# Fitting a minibinder to the strand edge of a TNase-like protein

The surface this binder covers is an exposed β-strand, the loop leading into it and a stretch near the N-terminus of a TNase-like domain-containing protein from Nitrospira. The binder is a 94-residue miniprotein of helices and strands. Every structure and outcome here is a computer prediction, and binding has not been measured.

Target sequence: MKLLSTLQVQAVDGDTIRVGGERIRLHGIDTPELSEFEGPAAKRRLEELLRSGSIRIVPHGRDVYNRLVADVFVGEQNVADILRSEGFSKAG

Starting binder: SKEEIIEEFQKELKKLLDELAKANGAPSIIKLEISEDIALIIADDGTMDIFRLGDGNSEIDNYLSQYDPEKNKKLMERIKKLVEEYLALLKKAQ

Structure prediction before any mutation:
């Protein structure tokens, strides 16, 4: 039995995830780009969080570039808040 | 078959979760997909929930926690029993 591709949640970078074919931008945080020194660490941390429990995605609509923007929660904790508290926010 | 077990479970679970949502004034459930023990739920307000079914019910309890457990006791018990029955059937079908 093959897993449905729409059920996989993956980090694209530290502030973007993919659910099936949809890219979702985390609301309220801007993490280092993958090309920057801290980028891979931010992505790795997001991957760890996504694997740690149940996921809830609450959309906030689309930004001016038509990207879906959402709050993402794992175990009732907002992922953006966790990443910010751990020092992954660029503008800090 | 395994496919039939999954399809029947998806149909019944979606029905019960939608009944729960309606009883509590929450957005309707428009899609529910199951891959083995992972559930994806999409509501008509665009909210998505993704969780595992078989880890002692803790992840489905997180989902259900948005509703009052005393008010919804019977429906929540039906949902949890359905999940337990599904996981048992899935294991036997292997």
């Amino acid at each position: 039995m093959k897993l449905l591709s729409t059920l996989q949640v993956q980090a694209v970078d530290g502030d973007t995830i993919r659910v099936g074919g949809e890219r979702i931008r985390l609301h309220g945080i801007d993490t280092p780009e993958l090309s920057e020194f801290e980028g891979p660490a931010a992505k790795r941390r997001l991957e760890e969080l996504l694997r740690s429990g149940s996921i809830r995605i609450v959309p906030h609509g689309r930004d001016v570039y038509n990207r879906l923007v959402a709050d993402v929660f794992v175990g009732e904790q907002n992922v953006a808040d966790i990443l910010r508290s751990e020092g992954f926010s660029k503008a800090g | 078959s395994k496919e039939e077990i999954i399809e029947e479970f998806q149909k019944e679970l979606k029905k019960l979760l939608d009944e729960l949502a309606k009883a509590n004034g929450a957005p309707s459930i428009i899609k529910l997909e199951i891959s083995e023990d992972i559930a994806l739920i999409i509501a008509d307000d665009g909210t998505m929930d993704i969780f595992r079914l078989g880890d002692g019910n803790s992840e489905i309890d997180n989902y259900l926690s948005q509703y009052d457990p005393e008010k919804n006791k019977k429906l929540m018990e039906r949902i949890k029993k359905l999940v337990e029955e599904y996981l048992a059937l899935l294991k036997k079908a292997q």

At the start, Met48 and Ile50 in the binder's third strand form backbone hydrogen bonds with target Ile57 and Ile55. Binder Asp49 makes a salt bridge with target Arg56, binder Ser35 and Leu40 rest against target Leu7, and binder Glu59 lies over target Gly53 and Ser54. Each new design is made from the best design so far and compared with it.

## The N-terminal stretch and the paired strands

What happens with I34M and S35V in the binder's first strand, plus E59T in its second helix?

The design ranks worse than the start. Val35 gives up serine's contact with target Leu7 and only grazes Leu3, while Met34 loses isoleucine's faint contacts with target Leu4 and Leu7. The shorter Thr59 no longer reaches target Gly53 and Ser54. Any of these losses could contribute.

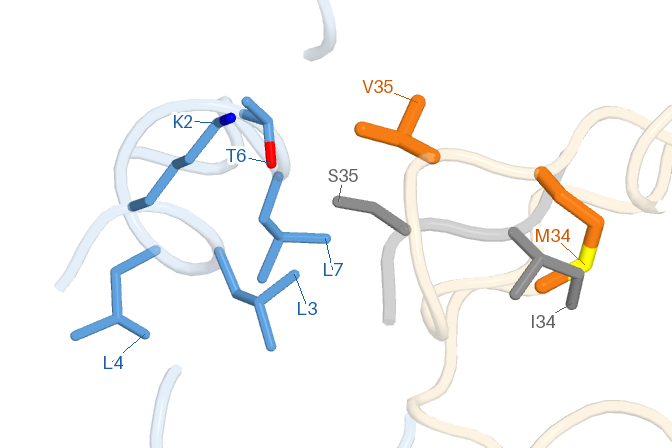
S35V and I34M are shown near target Leu3, Leu4 and Leu7, with old side chains in gray, new ones in orange and target residues in blue. Only one of the repeated predictions is pictured each time, with dashes for its possible hydrogen bonds; a bond that most other predictions lack is treated as absent in the text.

How does the binder fare with E36P in a loop and I50M in the third strand?

It ranks worse. Binder Met50 keeps the backbone bond to target Ile55 and adds contact with target Val9, so the contacts do not explain the drop. Binder Pro36 merely brushes target Met1, but its rigid ring may strain the loop.

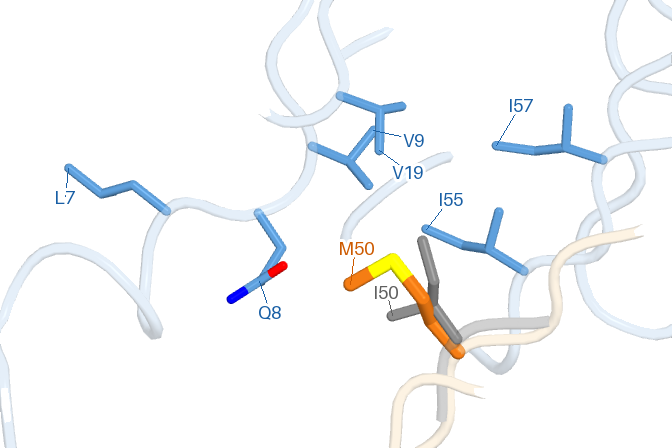
I50M is shown among target Val9, Val19, Ile55 and Ile57.

What follows from D44E in a loop, Q66D in the second helix and L75Y in the third helix?

This design also ranks worse. At binder position 66, a hydrogen bond to target Arg56 becomes a salt bridge, while positions 44 and 75 have no lasting target contact before or after. An added charge pair is no guarantee of improvement, and the cause of the decline is unclear.

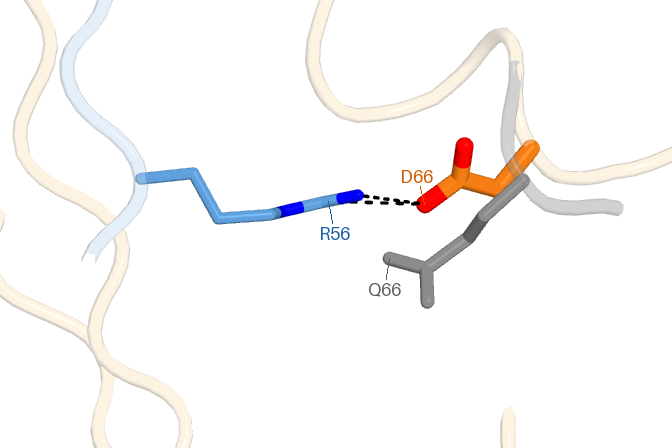
Q66D is shown beside target Arg56.

Where does a design with E33S in the first strand and Y63L in the second helix rank?

It ranks far worse, and the starting binder remains the best design so far. Binder Glu33 originally touches target Leu4 and hydrogen-bonds to Thr6, while binder Tyr63 skims target Arg56. The variant cannot be placed reliably on the target. Serine may be too short to do glutamate's job, though losing the tyrosine could also disturb the binder's fold.

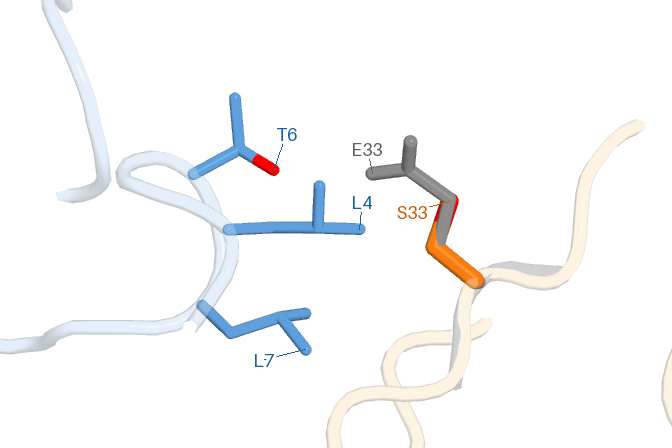
E33S is overlaid on the earlier design's pose, near target Leu4, Thr6 and Leu7.

What is the effect of T47V in the third strand together with S58K in the second helix?

The design ranks better, and both changes are carried forward. Binder Val47 keeps threonine's contact with target Arg56 and also meets Val58, while binder Ile50 now settles against target Val9. Swapping a hydroxyl for a methyl plausibly suits the nonpolar valine opposite. Binder Lys58 makes no stable target contact, but its contribution cannot be separated out.

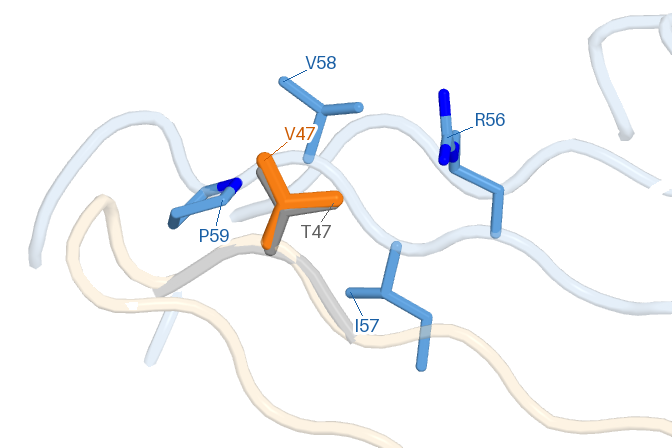
T47V is shown opposite target Arg56, Ile57, Val58 and Pro59.

How do E33Y, I38L in the second strand and N62P in the second helix affect this new design?

Together they make it rank far worse. In the best design so far, binder Glu33 and Ile38 both lean on target Leu7, and binder Asn62 lightly touches target Ser54. The variant has no dependable placement from which to read new contacts. Proline may disrupt the helix, or the reshaped side chains may fit poorly around target Leu7.

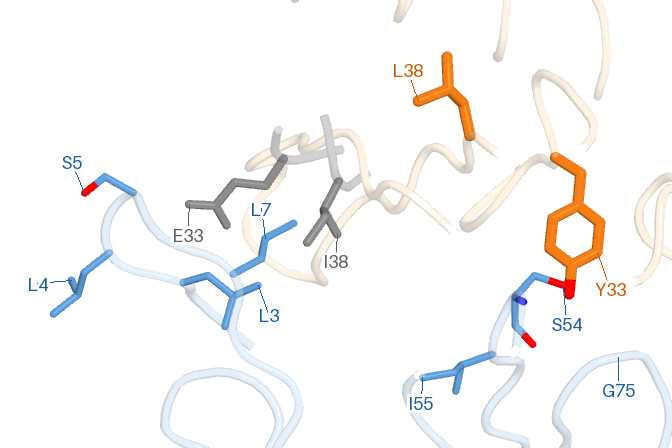
E33Y and I38L are superimposed on the earlier design's pose, with target Leu4, Leu7 and Ile55 nearby.

## Around target Arg56 and beyond

What comes of combining D49I in the third strand with E59T?

The result ranks far worse. Binder Ile49 still lies against target Arg56, but an uncharged side chain cannot keep aspartate's salt bridge. Binder Thr59 retains only a trace of glutamate's contact with target Ser54. The lost charge pair is a likely cause, although E59T also appears in an earlier design that ranks worse.

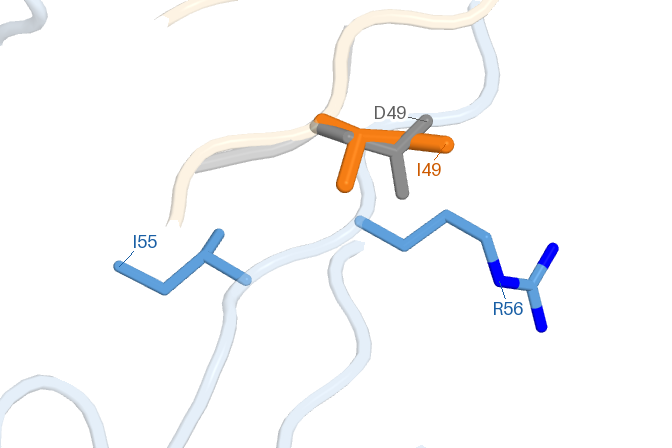
D49I is shown next to target Ile55 and Arg56.

And if E33R is combined with M48E and D49Y in the third strand?

Again the design ranks far worse. Its position on the target is uncertain, so only the old contacts offer clues. Binder Met48 had placed a nonpolar side chain against target Ile57, where a charge is probably costly, and tyrosine cannot replace the salt bridge to target Arg56. E33R also reverses a charge beside target Leu7.

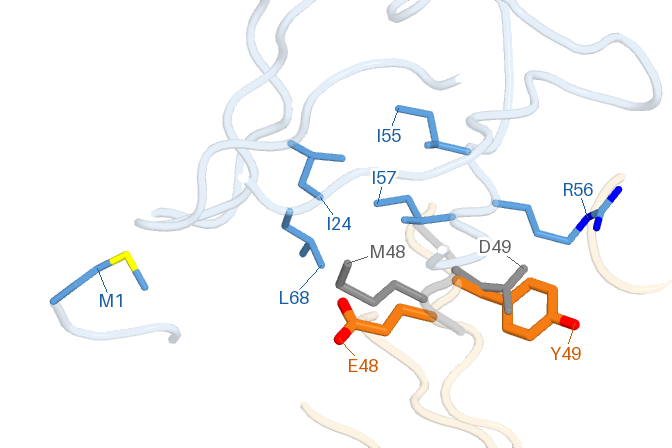
M48E and D49Y are shown with target Ile24, Arg56, Ile57 and Leu68.

What do Q10S and E12Q in the binder's first helix do?

They leave the ranking about level and are not kept. Neither position holds a contact with the target before or after, consistent with these polar side chains having little role at the interface.

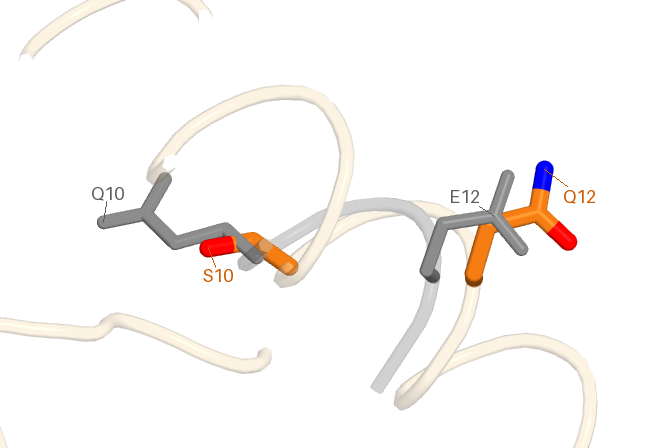
Q10S and E12Q are shown with no target residue close enough to draw.

How does a design carrying E33K and Y63D compare?

It ranks far worse. The changes put a positive charge where binder Glu33 meets target Leu7 and a negative one where binder Tyr63 brushes target Arg56, and no trustworthy arrangement of the complex emerges. Serine, tyrosine, arginine and lysine at binder position 33 all accompany this result. That suggests glutamate matters here, though it is never changed alone.

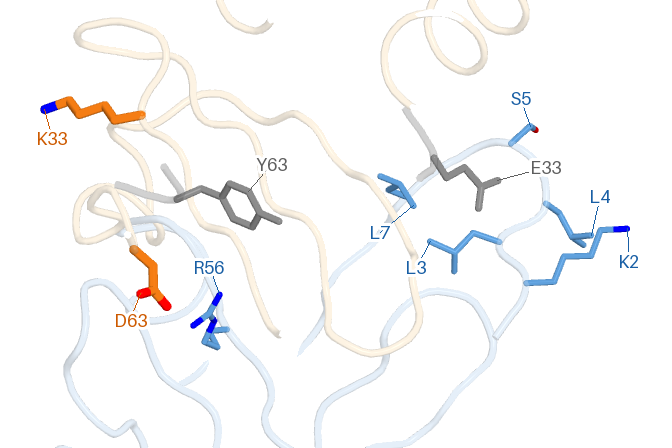
E33K and Y63D are laid over the earlier design's pose, near target Leu4, Leu7 and Arg56.

## The target's Gly53–Ser54 loop

What results from I38M and A43Y in the second strand, along with N62Q in the second helix?

This design ranks better and becomes the best design so far. Binder Gln62, longer than asparagine, hydrogen-bonds to the backbone of target Ser54. Binder Met38 maintains the contact with target Leu7, and binder Tyr43 just reaches target Arg56. The unchanged binder Arg52 also gains hydrogen bonds to the backbones of target Leu50 and Gly53. These bonds around the target's helix end and loop may explain the gain, but no single change can claim it.

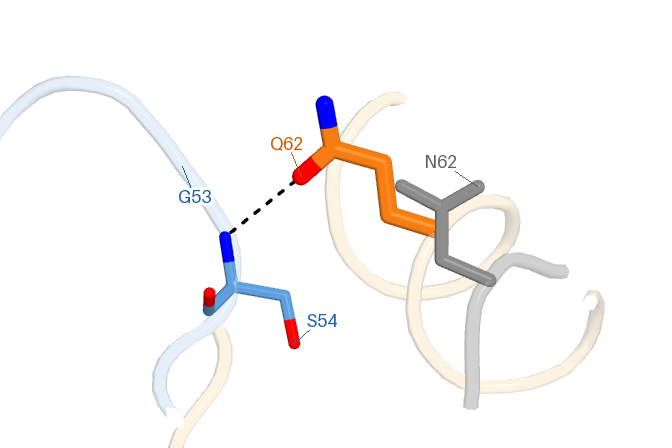
N62Q is shown beside target Gly53 and Ser54.

Starting from there, how do E36D in a loop, E59R in the second helix and L90G in the third helix fare?

The combination ranks worse. Binder Arg59 only skims target Gly53 and Ser54, where glutamate had rested, and binder Arg52 and Gln62 lose their bonds to the target backbone. Glutamate may help organize this polar cluster. Binder positions 36 and 90 stay off the interface, although glycine could destabilize the helix.

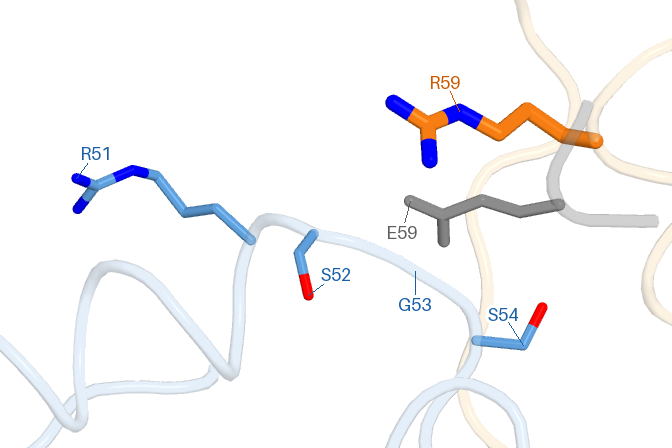
E59R is shown near target Arg51, Ser52, Gly53 and Ser54.

What about I42E in the second strand, with D49F and E59G?

The design ranks worse. Binder Phe49 touches target Arg56 without a salt bridge, binder Gly59 hardly meets target Ser54, and binder position 42 remains out of steady contact. The binder also shifts: its Val47 leaves target Arg56 and Val58, and its Arg52 loses the bond to target Leu50. A new hydrogen bond from binder Gln62 to target Ser54 apparently does not compensate.

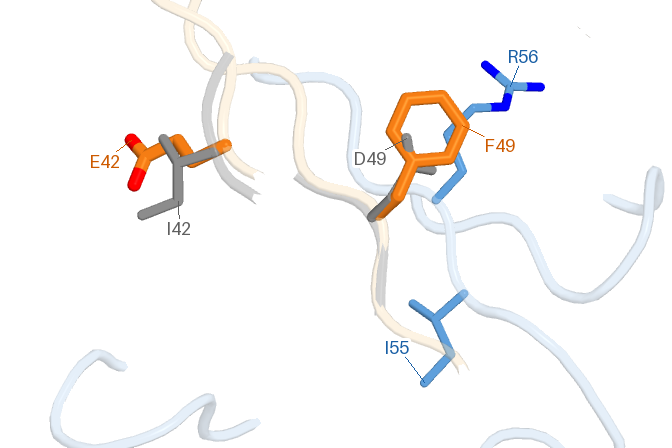
D49F and I42E are shown with target Ile55 and Arg56.

## The nonpolar patch at target Leu7 and Val9

Where do I50R and E59H leave the design?

It ranks far worse. Binder Arg50 keeps the backbone pairing with target Ile55, lies against that residue and hydrogen-bonds to the backbone of target Leu50. However, it abandons isoleucine's contacts with target Val9 and Val19, a patch that probably suits a nonpolar side chain. Binder His59 retains contact with target Gly53 but not Ser54, and binder Arg52 loses its bonds to the target backbone, so the cost may be shared.

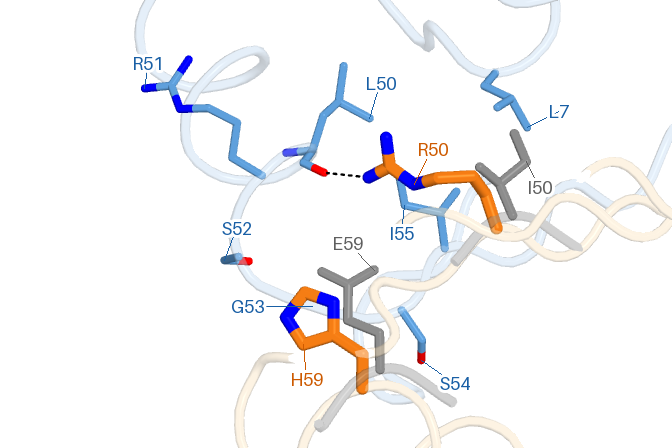
I50R and E59H are shown among target Leu7, Leu50, Gly53, Ser54 and Ile55.

What happens when S35M, Q62L and L90Y are made together?

The design ranks far worse. Binder Met35 touches target Ser5 and Leu7 but lacks the hydroxyl of Ser35, which in the best design so far hydrogen-bonds to the Leu7 backbone. Binder Leu62 likewise loses glutamine's bond to target Ser54, while binder position 90 stays away from the target. Nonpolar contact seems a poor substitute for these bonds.

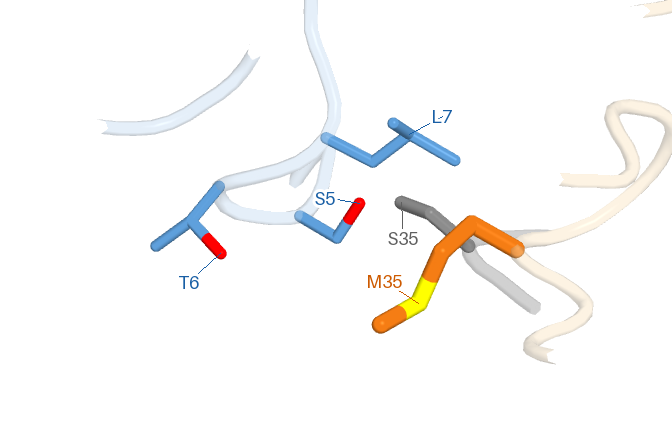
S35M is shown alongside target Ser5, Thr6 and Leu7.

How does the binder respond to M38I, which restores the original residue, and D55L in a loop?

Its rank is essentially unchanged, and neither change is kept. Binder Ile38 rests on target Leu7 as methionine does, and binder position 55 has no persistent target contact either way. This suggests that I38M contributed little to the earlier gain.

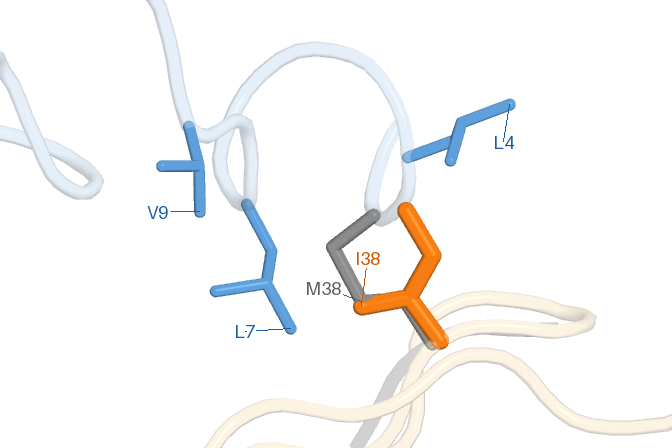
M38I is shown near target Leu4, Leu7 and Val9.

## The whole interface

The best design overall carries I38M, A43Y, T47V, S58K and N62Q. It ranks far better than the start, and its interface is predicted with confidence.

Final binder: SKEEIIEEFQKELKKLLDELAKANGAPSIIKLEISEDMALIIYDDGVMDIFRLGDGNKEIDQYLSQYDPEKNKKLMERIKKLVEEYLALLKKAQ

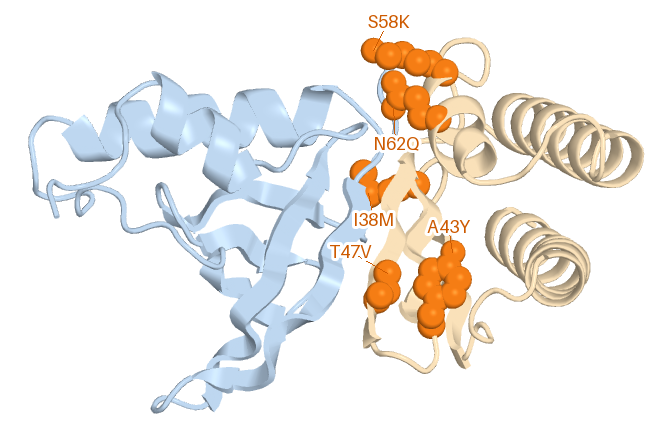
The whole final complex is shown with the target in pale blue, the binder in pale orange and side chains that differ from the start as orange spheres.

The predictions favor a binder strand that pairs with target Ile55 and Ile57 and has nonpolar side chains at positions 47, 48 and 50: valine against target Val58, methionine against target Ile57, and isoleucine against target Val9 and Val19. Binder Asp49 supplies the negative charge for target Arg56, supported by a hydrogen bond from binder Gln66.

On one flank, they favor binder Leu40 and either methionine or isoleucine at position 38 against target Leu7, with binder Ser35 bonding to its backbone and Glu33 retained. On the other, they favor binder Arg52 and Gln62 as long hydrogen-bond donors to the target backbone, with binder Glu59 covering the loop.

Because the changes come in groups, the cautions about single positions are inferences. The predictions argue against replacing binder Glu33, Asp49 or Glu59, putting charges at binder positions 48 or 50, placing proline in the second helix, and trading the hydrogen bonds of binder Ser35 and Gln62 for nonpolar bulk.